Designing a minibinder for an F5/8 type C domain

The target is an F5/8 type C domain-containing protein from Nematostella vectensis.

Target sequence: MPAYNARLNNDKAWAAGNRQNQFLQVDFGRQAAVVKIATQGHPKWALQQWVRSYTLSSSEDGQVWRDHVAASGETVFQGNTNPNGIVTNTVSPPLEGRYVRINTKKFSNFIAMRIELYGCFTVQ

Starting binder sequence: MSRRRRREFRPRIDVFRDDDGNLVAVIHAKFDGPPEERRRLAENLRRLPSPDGEIRYVGVRVERL

The predicted pose of the binder on its target:
């Protein structure tokens, strides 16, 4: 198996345009709707690493992105405050697209998270 | 015309830095589709873009929901 040759650093995040925060992008391969997200920090308590807030975005083609905006106008989801607590956020209206991003905003020490997405594929 | 059951998914994604400082992701997904569709989803999940480098995927597994 080839060795991993990937490296991610602050320069790469900045080289991606105005994206100074790191993001995780997921390609579902077809149209999907995400309705809930749950997050946890790093399981090793001593590291004190978790993501405190994030936004979500979606895309049909991986090029044009739309931010999720709640009915209230809020774009920021509140995340974790400790290593092991699970924080669950309803995503309403559903985040629709083939591609989704979890865009990290605030974090403790380092970006580390365990993420569970909940949703359905929309099939024709 | 056909009636279609929505097919649920539940990916779990673990994002950490490894000992070398690289950002790595492990994707564990649950999906209620048949084996062929689960395999296809796993293949798609492995294809995350990385313009200046690659996020290191240490595993992608799609299980039955």
């Amino acid at each position: 198996m080839p060795a991993y040759n990937a490296r991610l650093n602050n320069d790469k995040a900045w080289a991606a345009g105005n994206r100074q925060n790191q993001f995780l992008q997921v390609d579902f391969g077809r149209q999907a709707a995400v309705v809930k997200i749950a997050t946890q920090g790093h399981p090793k308590w001593a590291l004190q690493q978790w993501v405190r807030s994030y936004t979500l975005s979606s895309s049909e083609d991986g090029q044009v992105w739309r931010d999720h905006v709640a009915a209230s106008g809020e774009t920021v989801f509140q995340g974790n405050t400790n290593p092991n607590g699970i924080v669950t956020n309803t995503v309403s209206p559903p985040l629709e697209g083939r591609y989704v991003r979890i865009n990290t905003k605030k974090f403790s020490n380092f970006i580390a998270m365990r993420i569970e997405l909940y949703g359905c594929f929309t099939v024709q | 015309m056909s009636r279609r059951r929505r097919r649920e998914f539940r990916p779990r994604i673990d994002v950490f830095r490894d000992d070398d400082g690289n950002l790595v992701a492990v994707i564990h997904a649950k999906f209620d589709g048949p084996p062929e569709e689960r395999r296809r989803l796993a293949e798609n999940l492995r294809r995350l873009p990385s313009p200046d480098g690659e996020i290191r995927y240490v595993g992608v597994r799609v299980e039955r929901l």

Every structure and binding outcome described here is a computational prediction, not a measurement.

The first design makes the changes E8K and F9I in the binder's first strand. E8 rests against target C120, while F9 nestles among target F28, A32, V34 and G119 through F121. In the computational model, does this pair tighten or loosen the complex? It loosens it greatly. The binder can no longer be placed reliably. Isoleucine may be too small to replace the ring, though the charge reversal could also matter.

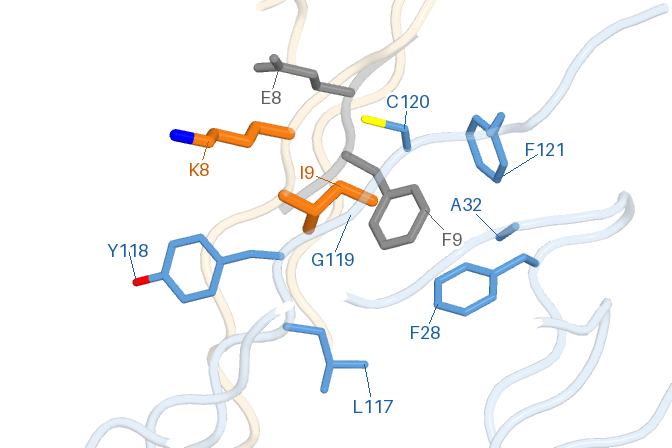
F9I and E8K overlaid on the earlier pose, with old side chains gray, new ones orange, and target residues, including F28, A32 and F121, blue. Each close-up shows one of several predicted models, with close polar atoms joined by dashes; the description keeps to bonds found in a majority of the models.

Back on the starting binder, F9Y adds a hydroxyl to the same ring, and G21Y enlarges a second-strand residue with no steady target contact. Is the prediction better, worse or a tie? Far worse, again with no dependable pose. A hydroxyl may sit badly in that greasy pocket, or the fold may need its glycine.

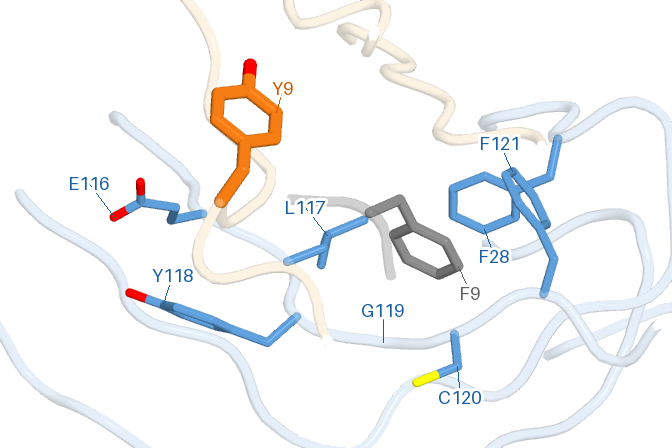
F9Y overlaid on the earlier pose, near target F28, L117 and F121.

N22G and L23K alter the second strand, where N22 has no lasting contact and L23 only grazes target Q22. Is predicted binding lower or higher afterward? Lower. The binder's placement becomes uncertain, which such sparse original contacts do not explain.

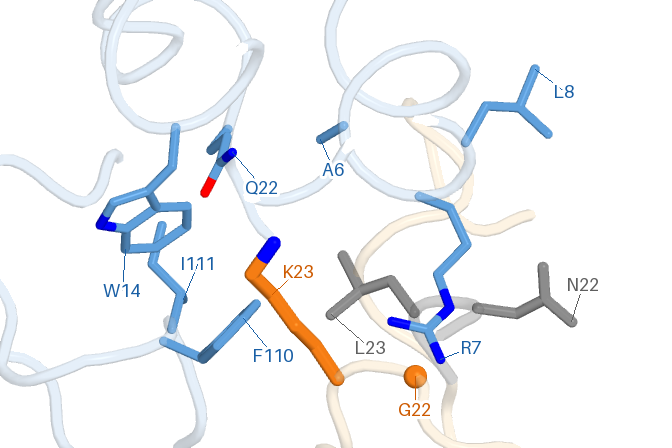
L23K and N22G, with target W14, Q22 and F110.

R10Y replaces a first-strand arginine that forms a salt bridge with target E116 and a hydrogen bond with target Y118. L41A trims a helix residue lying against target F28 and F121. Does the modelled complex tighten or loosen? It loosens sharply, and no clear arrangement emerges. Either the lost charge pair or reduced cover for the two target rings could be responsible.

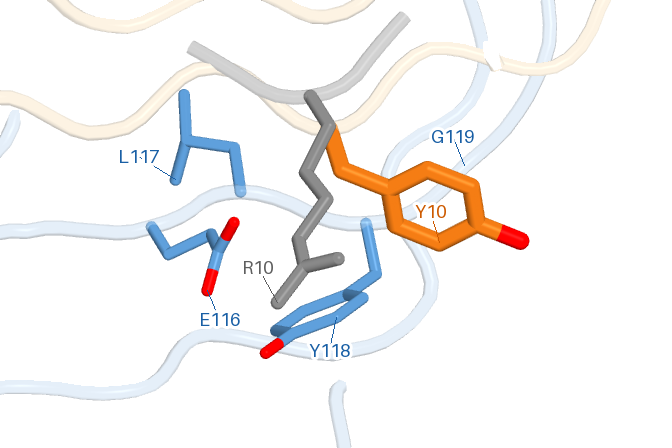
R10Y beside target E116 and Y118.

R6K alters a loop residue touching target C120, and F16R replaces a first-strand ring resting on target H42, P43 and R114. Better, worse or a tie in the model? Far worse, with no trustworthy pose. An arginine near target R114 may be repelled, although the two changes are not tested apart.

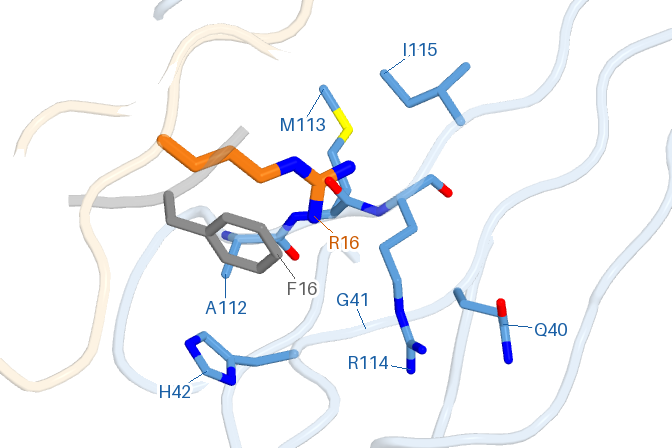
F16R overlaid on the earlier pose, near target H42 and R114.

Still on the starting binder, P11I replaces a first-strand proline that touches target L117 and shares a backbone hydrogen bond with it. N44A shortens a helix residue that skims target D27, F28 and G29. Is predicted binding lower or higher? Much higher, and this becomes the working design.

Binder I11 keeps the backbone bond and reaches target F28, while A44 settles against target D27. Binder F9 adds contacts with target L117 and Y118, and V15 with target L24, though R10 loses its salt bridge. Isoleucine suits a strand better than proline and may improve the fit along this edge, but the alanine could share the credit.

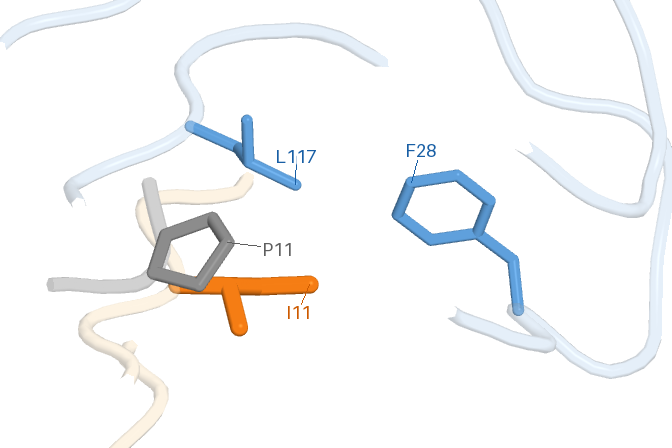
P11I with target F28 and L117.

V15I enlarges a first-strand residue touching target L24. R47Y removes a helix arginine that pairs with target D27 but lies near the positive target R98. Does the computed complex tighten or loosen? Neither, so the working design stands. The pose shifts, with I15 still on target L24 and bonding to the backbone of target M113, and Y47 just brushing target Q25. Losing an attraction and a repulsion together may even out.

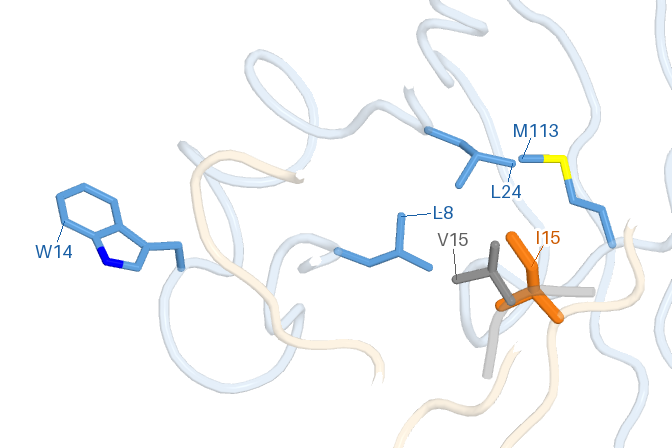
V15I with target W14, L24 and M113.

E8Q neutralizes a residue that now only skims target G119 and C120, and L45Q makes a helix residue polar where it lightly meets target V26 and D27. Would you call the prediction better, worse or a tie? Far worse. Q8 stays peripheral, and Q45 hydrogen bonds to the backbone of target D27. However, binder L41 loses target F121, and R47 loses its salt bridge. The leucine may help hold the helix in place in a way that a new hydrogen bond cannot.

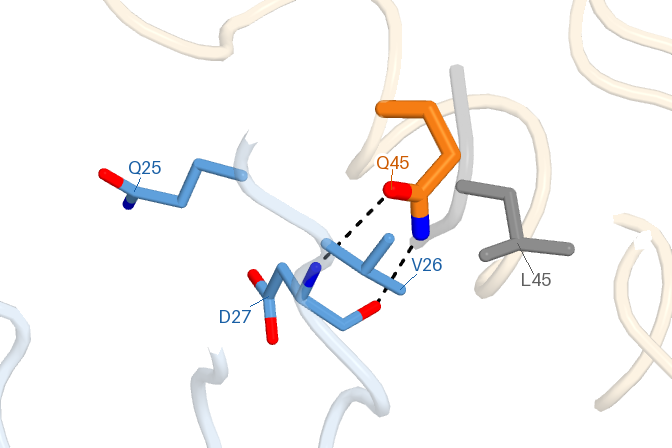
L45Q beside target Q25, V26 and D27.

E8L puts leucine at that same peripheral position, and P51G removes a loop proline resting on target F23. Is modelled binding lower or higher? Higher, and both changes join the working design. L8 still makes little contact, but G51 forms a backbone hydrogen bond with target F23, and binder R10 regains its bridge to target E116. Glycine has flexibility and an amide hydrogen that proline lacks, which may let the loop pair with the target strand.

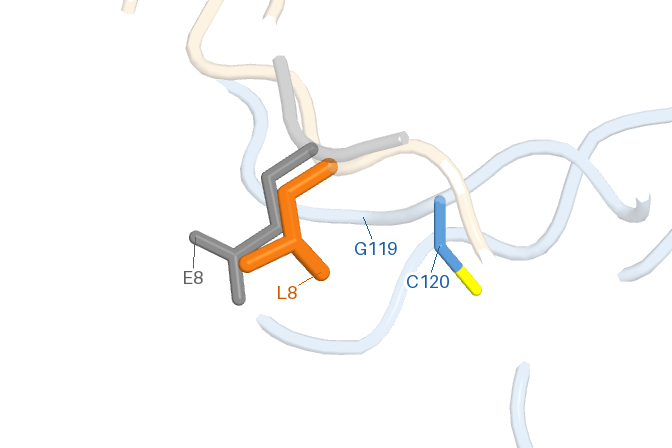
E8L near target G119 and C120.

F9Y returns to the pocket lined by target F28, A32 and F121, now with R10L, which replaces the arginine lying across target E116 and Y118. Does the predicted complex tighten or loosen? It loosens. Y9 keeps most contacts and hydrogen bonds to the backbone of target A33. L10 touches the same neighbors without the salt bridge, which binder R12 takes over. The new bond may not repay the cost of burying a hydroxyl, though R10L could also contribute.

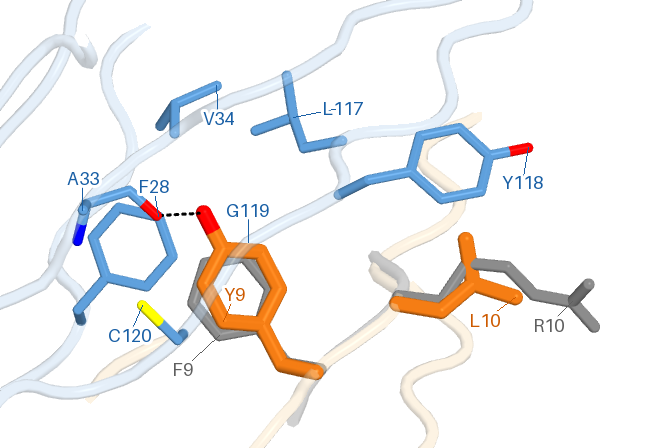
F9Y and R10L with target F28, A33 and Y118.

L8F puts a ring where leucine grazes target G119 and C120, and D14N neutralizes a first-strand aspartate touching target R114. Is the computed result better, worse or a tie? A tie, and neither change is kept. F8 leans on target C120, N14 still meets target R114, and binder R12 pairs with target E116. The charge at position 14 appears dispensable.

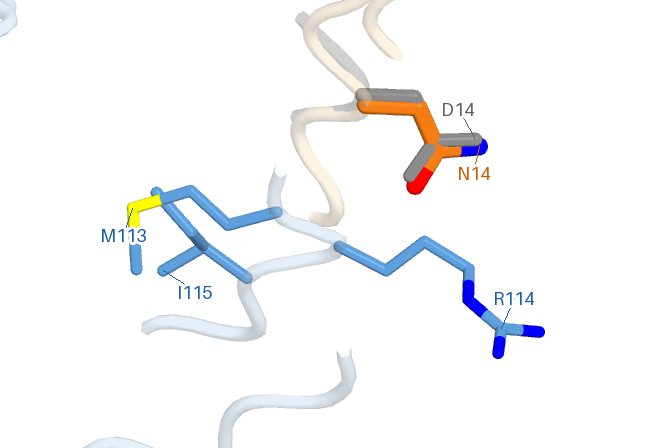
D14N beside target M113, R114 and I115.

R4L replaces a loop arginine that hardly reaches target T122, and E37V replaces the helix glutamate paired with target R30. Is expected binding lower or higher? Much lower. L4 now lies against target T122, while V37 scarcely meets target R30. The lost salt bridge is the likelier cause, though it is not isolated.

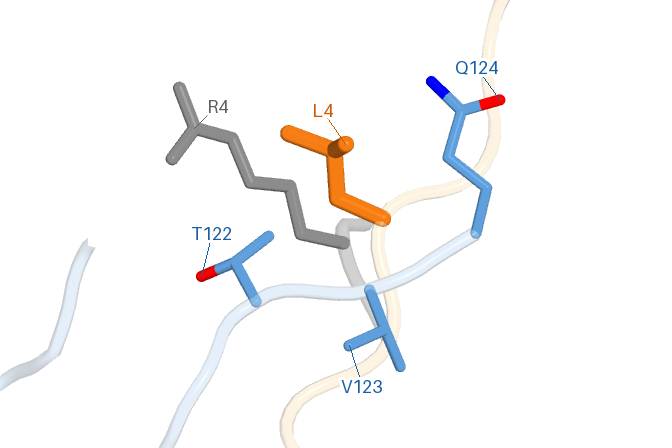
R4L near target T122, V123 and Q124.

I11E puts an acid where isoleucine meets target F28, and A44H enlarges the helix alanine beside target D27. In the model, does the complex tighten or loosen? It loosens greatly. E11 keeps the backbone bond to target L117 but loses the contact with F28. H44 hydrogen bonds to target D27 and also touches target F28 and G29. Placing a charge in a hydrophobic patch probably costs more than those additions return.

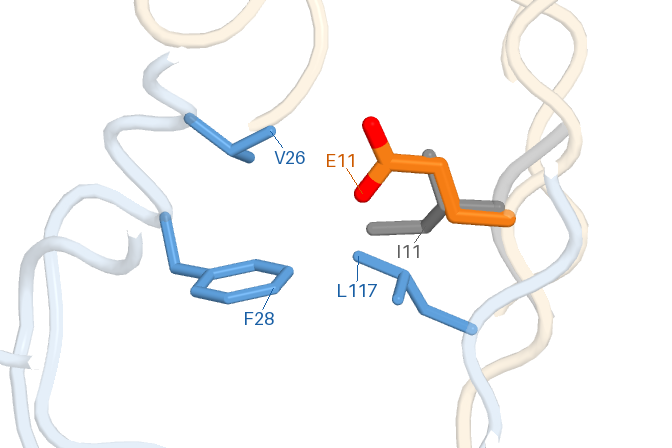
I11E with target V26, F28 and L117.

D19E lengthens a loop residue that brushes target P2 and Y4. P49R replaces a loop proline that rests on target Q25 and bonds to its backbone. Better, worse or a tie in the prediction? Better, and the working design takes both.

E19 has no steady contact, and R49 keeps the backbone bond despite approaching the positive target R101. Binder A44 now reaches target F28, and D52 reaches target Q22. Removing proline may let the loop and helix settle closer, since the new side chains offer no obvious benefit themselves.

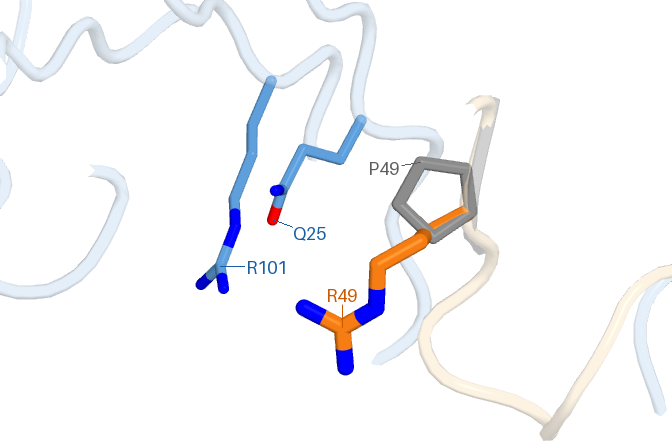
P49R with target Q25 and R101.

R12M and F16Y lie in the first strand, where R12 skims target I115 and E116, and F16 by now has no steady contact. Is predicted binding lower or higher? Essentially the same, so the working design stays. M12 rests on target E116 and Y16 on target H42, but these contacts seem to add little.

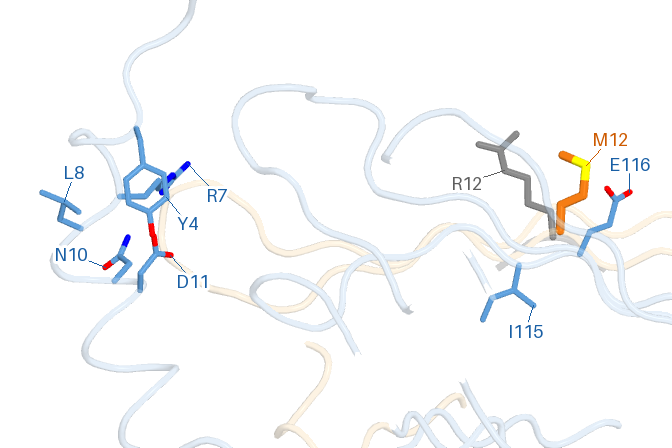
R12M near target I115 and E116.

I11M offers a more flexible hydrophobic side chain at the contact with target F28, while R12E reverses the charge beside target E116. Does the modelled complex tighten or loosen? Neither, and the pair is set aside. M11 touches target F28 and L117, E12 sits near the like-charged E116, and binder F9 loses target A32. Methionine appears to be an acceptable substitute, although a gain and a loss could be cancelling.

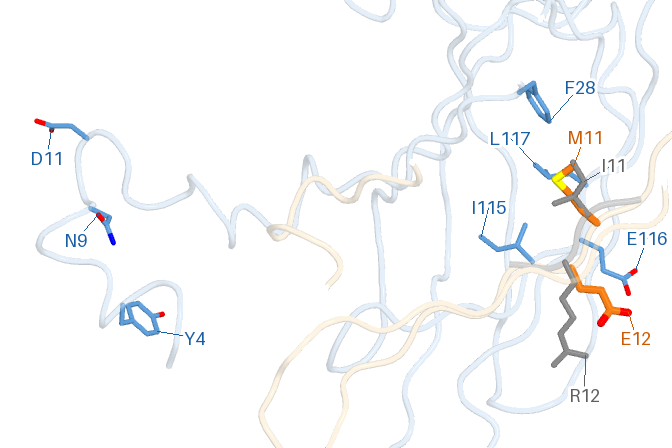
I11M and R12E with target F28, E116 and L117.

L8I and D14Q alter two light first-strand contacts, L8 with target G119 and C120, and D14 with target R114. Is this design predicted to be better, worse or tied? Tied, so it is not adopted. I8 remains marginal and Q14 lies against target R114, again suggesting that these positions tolerate some variety.

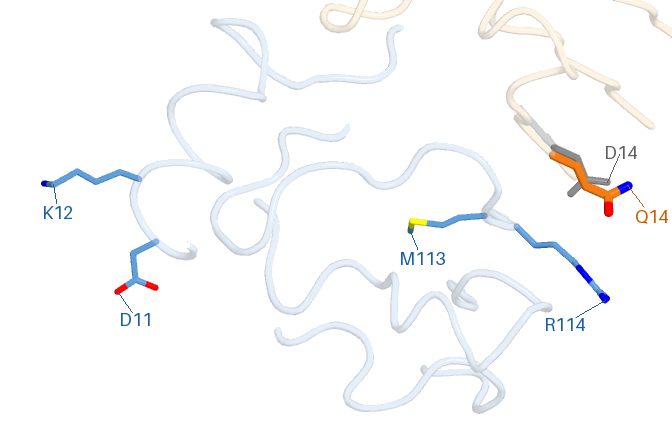
D14Q near target K12, M113 and R114.

F16Y again alters the ring with no steady partner, and G51R adds a long side chain to the loop residue bonded to the backbone of target F23. Is computed binding lower or higher? Neither, and the working design is unchanged. Y16 grazes target H42. R51 keeps the backbone bond, lies along target N21 through F23, and hydrogen bonds to the backbone of N21. This suggests that position 51 needs an available backbone more than it needs glycine.

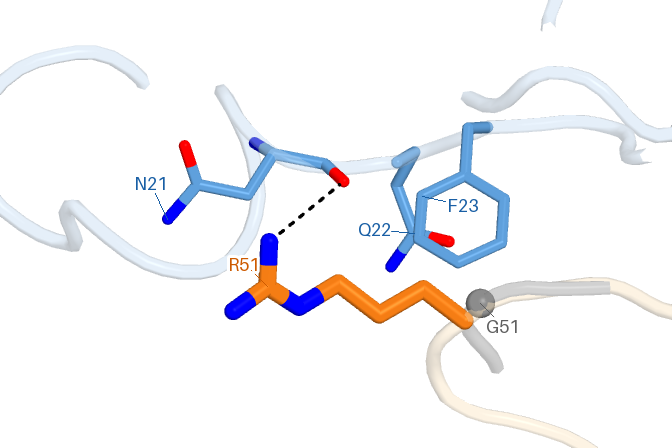
G51R beside target N21, Q22 and F23.

The best design overall carries E8L, P11I, D19E, N44A, P49R and P51G. It has a confidently modelled interface and is predicted to bind far better than the start.

Final binder sequence: MSRRRRRLFRIRIDVFRDEDGNLVAVIHAKFDGPPEERRRLAEALRRLRSGDGEIRYVGVRVERL

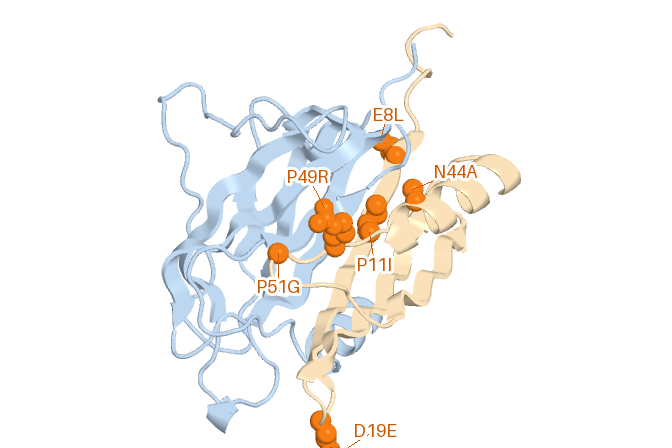
The final complex, with the target pale blue, the binder pale orange, and side chains that differ from the start as orange spheres.

What, then, does this target want from a binder? Because the changes come in pairs, lessons about single positions are inferences. The predictions favor a strand whose backbone, at binder positions 7, 9, 11 and 13, pairs with target F121, G119, L117 and I115. They favor a hydrophobic center around target F28 and F121, supplied by phenylalanine at binder position 9, isoleucine or methionine at 11, and binder F31 and L41.

On the binder's helix, they favor an acid at 37 facing target R30, alanine at 44 and leucine at 45. In the following loop, they favor backbone bonds from positions 49 and 51 to target Q25 and F23, and every improvement includes the removal of a proline, at 11, 49 or 51. Binder R10 is safer kept, while positions 12 and 14 seem permissive. The predictions argue against a hydroxyl or a smaller side chain at 9, an acid at 11, a shortened side chain at 41 and a polar one at 45, and they give little reward for extra contacts at the rim.